Designing an antibody Fv against rubredoxin

The target is rubredoxin from Rhodocyclales: MSSVSVAASLPVPPFARRKNGLLERWVCSRCGYVYDGHAGEPRSQIPPDTAFETLPASWHCPHCAAEKRYFFL

The starting binder, with heavy (HC) and light (LC) chains each numbered sequentially, is: VH: QVQLKESGPGLVAPSQSLSITCTVSGFSLTDYAVHWVRQPPGKGLEWLGVIWKGGNKLYNSALMSRVSISKDNSKSQVFLKMKSLQTDDTAMYYCARGKVPTPDSPGTMDYWGQGTSVTVSS VL: QAVVTQESALTTSPGETVTLTCRSSTGDVEDDIDANWVQEKPDHLFTGLIGGTTNRAPGVPARFSGSLIGDKAALTITGAQTEDEAIYFCALLVEKHWVFGGGTKLTVL

In silico complex, binder last:
């Protein structure tokens, strides 16, 4: 990335779940896909360092299309 | 040929811990999930939790403080541990293979072990 | 807490079509309900029949089919056979939990 960068991610809110200083991983109960906020989710153009809690309500599992309500710690 | 086989202690005293091993063959634990399910005598089935092919886990919320699932991919073994057992934990305990869903292929609990009986008695 | 409800017992005859149903007590409308159907035969012989609401597991006879009917998952046996006499459980994914129904005892006379 050059010295001119596009805004990457929204600020991580204080209510975002963390473990050992890192955004906590959320697991899809349908298929076991892991949302890692530090990696983001490229297919839906979710940049790195995006907390699960800030994902749009319309976001869904890139592996099985499950809605956010199927994701758990 | 796909097989799952549970091995457990049979009899456990109240307040003690339970360990059950599910030994699998005919498939790799790196390709499938494994579910744990129990059936108390004369009752229906209760889901305990799942370990996914990548090692992530989800547990039945009613039991999650007492239940732990782990695996050893190289030994083809999945482990169920429960602590603080009481008499109502008496049940048949099963492991079942879970095919992981994709957009093109939905998931299934297709192959089950024969079960192992666990009795919690003073 | 969600309860999954199934018929307690059904009777059919060889060659007949029978449908078993399965619903959640929460009444949630789910476009992607992920229902599993499992057959229990004596003694404690469990076999997965249907996953993902409609997909037959490997080796399951074509007479078994799964579907959604309104807010219920359904297992249909088209041309029931005497060996289909068994207990049939459904499991629904209710948020985090797989919740099993009480099972339907199918008698084939």

Every structure and binding effect described here is a computed prediction, and none has been measured.

Suppose someone claims that the HC P103→D, LC E30→L variant binds better than the starting design. Do you agree? You should disagree, since it is predicted to be about equal. HC D103 trades proline's packing on target H63 for a hydrogen bond between their backbones, while LC L30 gives up glutamate's salt bridge to target R69. A gain may offset a loss, or neither may matter much. The starting design remains the running best.

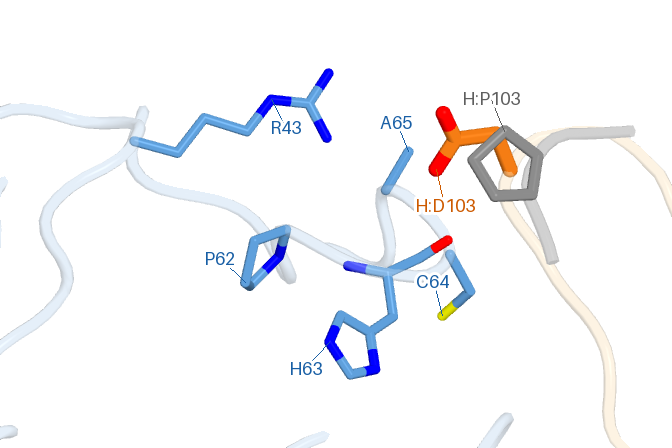
HC P103→D near target P62, H63, C64 and A65, with the old side chain gray, the new one orange and target residues blue. Only one of the repeated predictions is pictured each time, with dashes for its possible hydrogen bonds; some don't hold up in repeat predictions, and the text doesn't count them.

What happens to binding in the HC T102→I, LC L93→V variant? It is predicted to fall sharply. HC T102 only grazes target H63, whereas LC L93 rests against target S29, R30 and Y70. The shorter valine may fail to fill that space, but the variant cannot be placed reliably on the target, so neither mutation can be singled out.

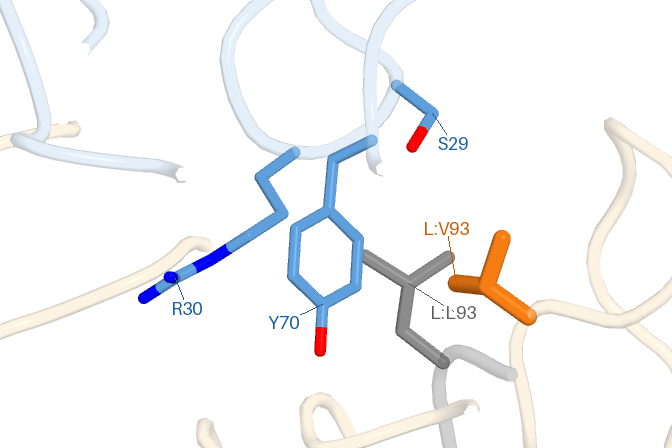
LC L93→V beside target S29, R30 and Y70.

Would HC P103→M, LC G32 in place of D32 (D32→G) and LC I33→D together disrupt binding? No, they are predicted to enhance it. HC M103 makes the backbone hydrogen bond to target H63 that aspartate made, and its long, flexible side chain also lies against target P62, C64 and A65. LC G32 forms backbone hydrogen bonds to target R30 and Y70, which the aspartate hardly reached, and LC D33 only brushes the surface. Elsewhere, HC N56 gains a hydrogen bond to the target G32 backbone, and LC D34 loses its salt bridge to target R30. Methionine's extra packing is a plausible contributor, and all three mutations enter the running best.

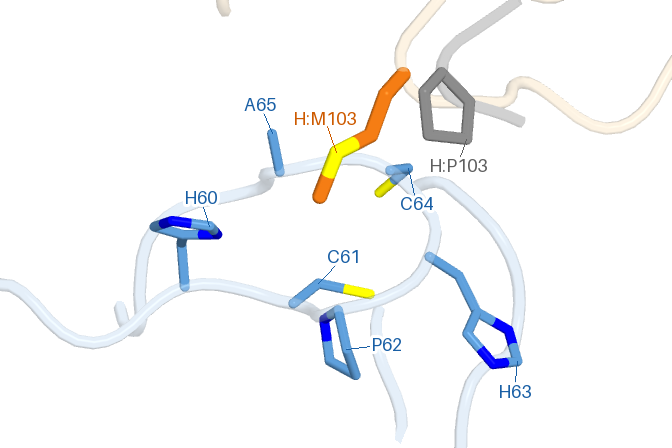
HC P103→M beside the target loop from H60 to A65.

If HC L58→E, V100→W and T102→A were the only differences from the running best, would binding remain the same? No, it is expected to drop steeply. HC L58 lies against target V27 and S29, HC V100 against target C31, and HC T102 skims the surface. A charge beside a valine or a bulky ring in a small space could each be costly, but no dependable structure emerges to tell us.

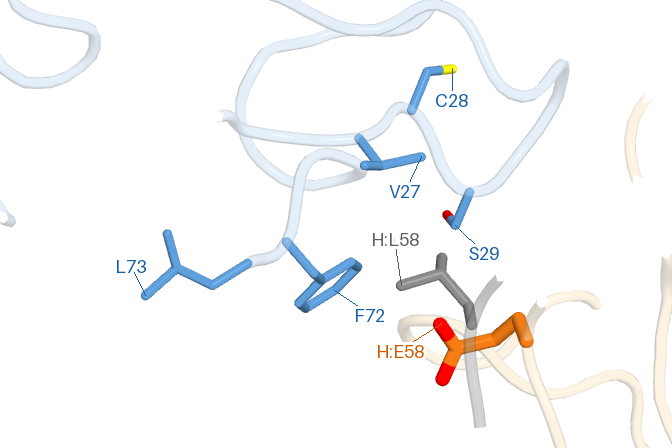
HC L58→E near target V27, S29 and F72.

We are deciding which designs to keep, so should the HC P101→E, LC E30→G, LC K96→V variant bind worse than the running best? Yes, it is predicted to be worse. The mutations replace a proline packed on target R30 and C31, a glutamate paired with target R69, and a lysine lying against target F72. Its placement is too uncertain to show which change matters.

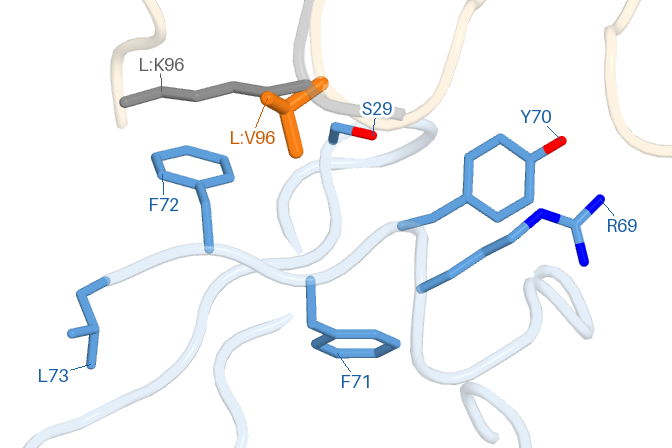
LC K96→V near target R69, Y70 and F72.

Take the claim that the HC N56→P variant is a better binder than the running best. Agree or disagree? Agree, as the prediction improves. Asparagine touches target V34 and hydrogen bonds to the target G32 backbone. Proline gives up that bond and packs on both V27 and V34. This lone mutation suggests that these strand valines prefer a nonpolar neighbor, and it is carried forward.

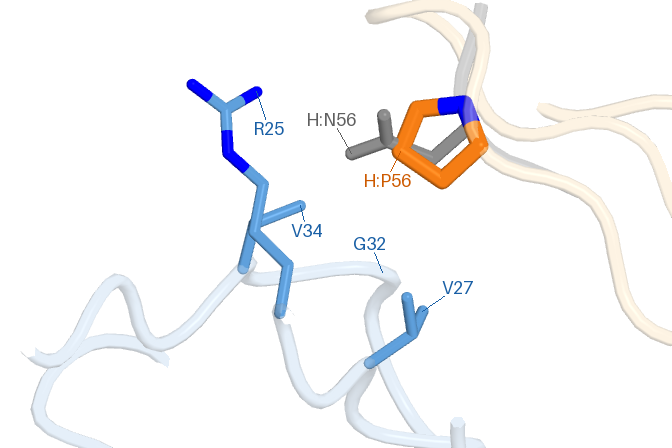
HC N56→P near target V27, G32 and V34.

What becomes of binding with HC V100→G, HC P101→R and LC E95→F? It likely goes down. HC G100 has no side chain to lay on target C31. HC R101 gains a backbone hydrogen bond with target R30 but brings positive charge close to that arginine. LC F95 keeps its contacts with target S29 and F72 while losing R69, and LC G32 loses its bond to target Y70. Lost packing and repulsion could both contribute.

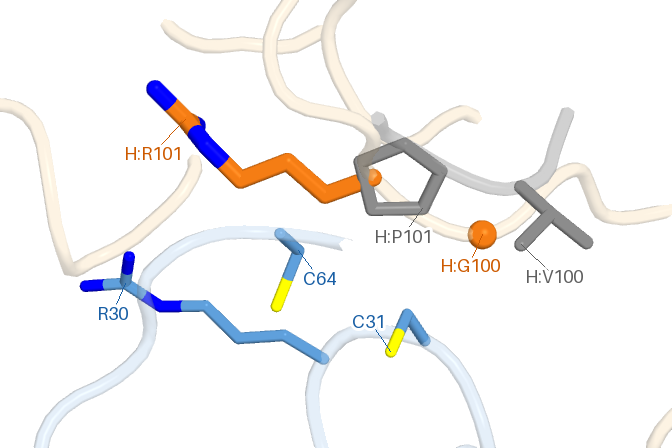
HC P101→R and V100→G beside target R30, C31 and C64.

Would HC P56→V with LC V94→L disrupt binding? No, computed binding improves. HC V56 covers the same target valines as proline, again fitting a nonpolar preference, and LC position 94 has no lasting target contact either way. LC E95 gains a salt bridge to target R69, while HC L58 slips off target V27. The contacts do not clearly explain the gain, but both mutations join the running best.

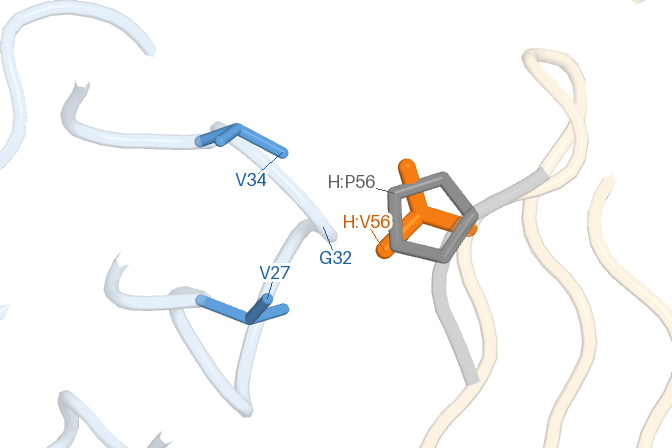
HC P56→V near target V27, G32 and V34.

If only HC V100→L, LC G32→A and LC D34→N changed, would binding stay the same? No, a large decrease is predicted. HC L100 scarcely reaches target C31. LC A32 packs on target Y70 but lacks glycine's backbone hydrogen bonds to R30 and Y70. LC D34, whose salt bridge to target R30 has returned in the running best, becomes a neutral asparagine with no stable contact. Loosening the hold on R30 is a plausible cause.

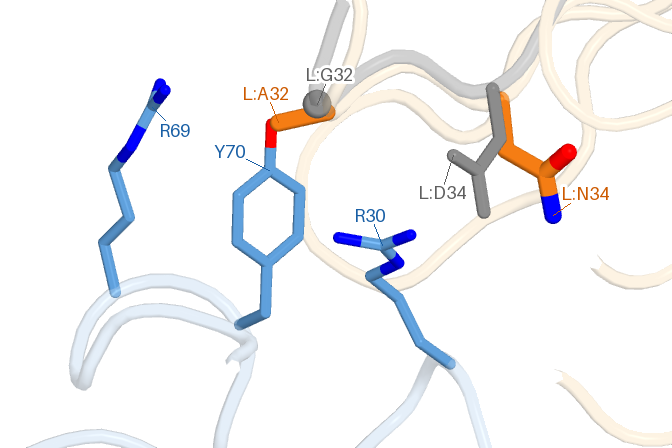
LC G32→A and D34→N near target R30, R69 and Y70.

In choosing what to keep, should we expect the HC V100→I, LC G32→D variant to bind worse? No, it is predicted to bind better. HC I100, branched near the backbone like valine, stays on target C31. The restored LC D32 now keeps glycine's backbone hydrogen bonds, packs on target Y70 and forms a salt bridge to target R69, which LC E30 releases. It also sits near the like-charged target E67, apparently a tolerable cost. This pair goes into the running best.

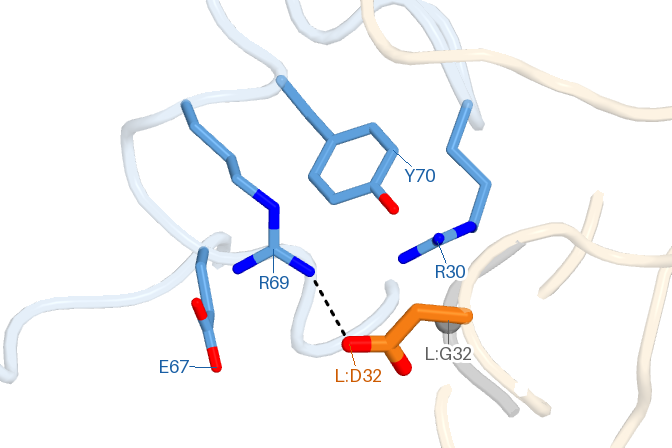
LC G32→D among target R30, E67, R69 and Y70.

Someone claims that HC W52→Y, HC K57→T and LC D32→G make a better binder. Do you agree? Disagree, because the variant is modelled as far worse. HC W52 spans target V27, S29, C31 and G32 and hydrogen bonds to the C31 backbone. The smaller tyrosine bonds to the S29 backbone instead and packs only on C31 and G32. HC position 57 stays clear of the target. LC G32 retains just its bond to target Y70, and LC E30 takes over the pairing with target R69 from LC D32 and E95.

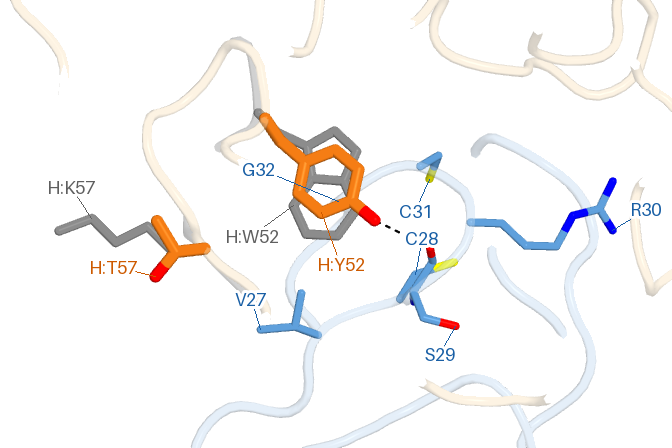
HC W52→Y and K57→T, with target V27 through G32.

What happens with just HC W52→Y and LC D32→G? Predicted binding again falls a long way, so the loss does not require HC K57→T. Tyrosine shifts its contacts as before. LC G32 keeps its backbone bonds to target R30 and Y70, but the salt bridges from LC D32 and E95 to target R69 again give way to one from LC E30. Either mutation could be responsible.

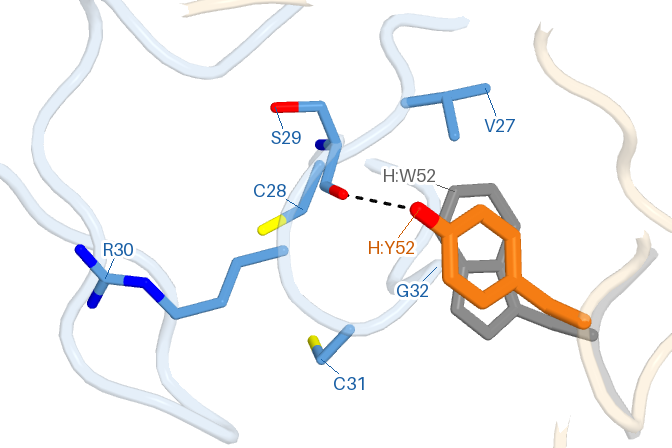
HC W52→Y beside target V27 through G32.

Would HC A33→L with HC W52→Y disrupt binding? Yes, severely, according to the prediction. HC L33 makes only a glancing contact with target R30, where alanine had none. Tyrosine again loses target V27 and the bond to the C31 backbone, and HC V56 leaves target V34. With LC D32 retained, suspicion falls on losing tryptophan, though the leucine may also hurt.

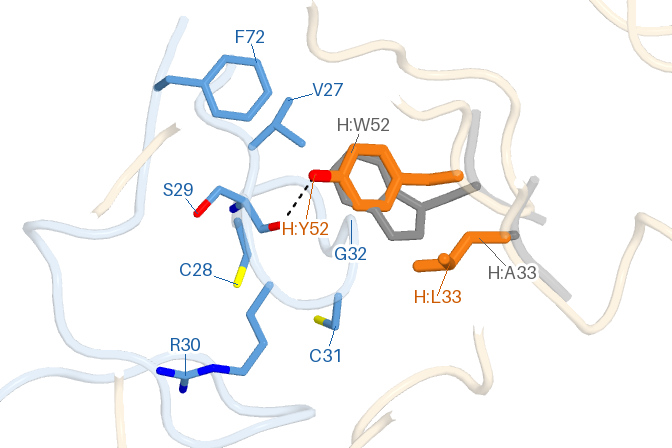
HC W52→Y and A33→L near target V27 through G32 and F72.

If HC W52→Y, HC V56→P and LC D32→G were the only differences, would binding be unchanged? No, it is expected to decrease, though less than in the other tyrosine variants. HC P56 keeps contact with target V27 and V34, and HC Y52 now covers the same residues as tryptophan, which may soften the loss. Its hydrogen bond still goes to target S29 instead of C31, and LC G32 cannot pair with target R69.

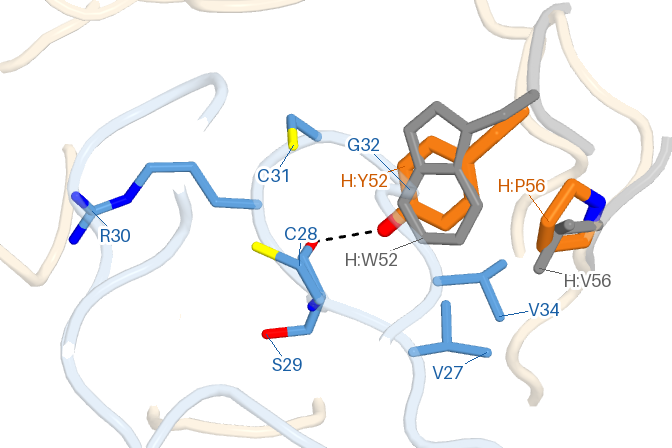
HC W52→Y and V56→P near target V27, S29, C31, G32 and V34.

Should we set aside the HC I100→N, LC D32→G variant as a weaker binder than the running best? Yes, it is predicted to be worse. HC N100 swaps packing on target C31 for a hydrogen bond to its backbone, and HC W52 loses its own bond there, perhaps through competition. LC G32 again lacks aspartate's salt bridge and packing, so the blame cannot be divided.

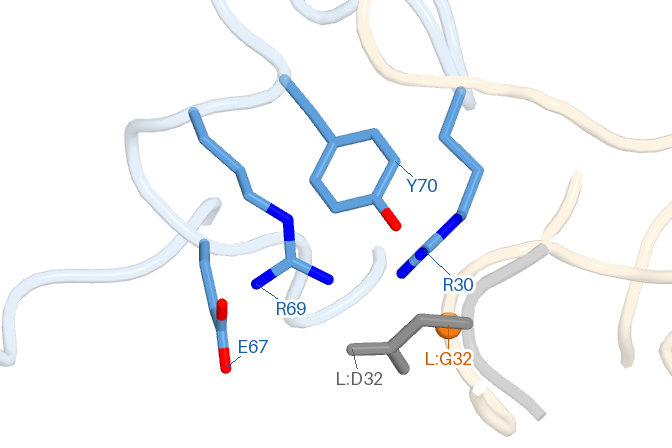
LC D32→G among target R30, E67, R69 and Y70.

The best design overall carries HC N56→V, V100→I and P103→M with LC I33→D and V94→L. It has a confidently modelled interface and is predicted to bind far better than the start: VH: QVQLKESGPGLVAPSQSLSITCTVSGFSLTDYAVHWVRQPPGKGLEWLGVIWKGGVKLYNSALMSRVSISKDNSKSQVFLKMKSLQTDDTAMYYCARGKIPTMDSPGTMDYWGQGTSVTVSS VL: QAVVTQESALTTSPGETVTLTCRSSTGDVEDDDDANWVQEKPDHLFTGLIGGTTNRAPGVPARFSGSLIGDKAALTITGAQTEDEAIYFCALLLEKHWVFGGGTKLTVL

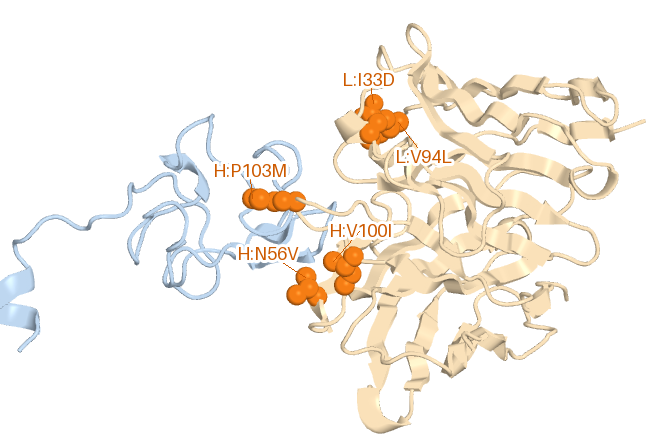
The final complex, with the target pale blue, the binder pale orange and side chains that differ from the start as orange spheres.

So what does this target want? The predictions favor nonpolar cover for its valines and cysteine loops: tryptophan at HC 52, packing across target V27, S29, C31 and G32 and bonding to the C31 backbone; valine or proline at HC 56; isoleucine or valine at HC 100; and methionine at HC 103. They also favor acids at LC 32, 34 and 95 facing target R30 and R69, while retaining the packing of HC L58, HC P101, LC L93 and LC K96.

The predictions argue against tyrosine at HC 52, positive charge beside target R30, removing the charge at LC 34, and shortening LC L93. Each of these changes came with others, so treat them as warnings whose individual costs are uncertain.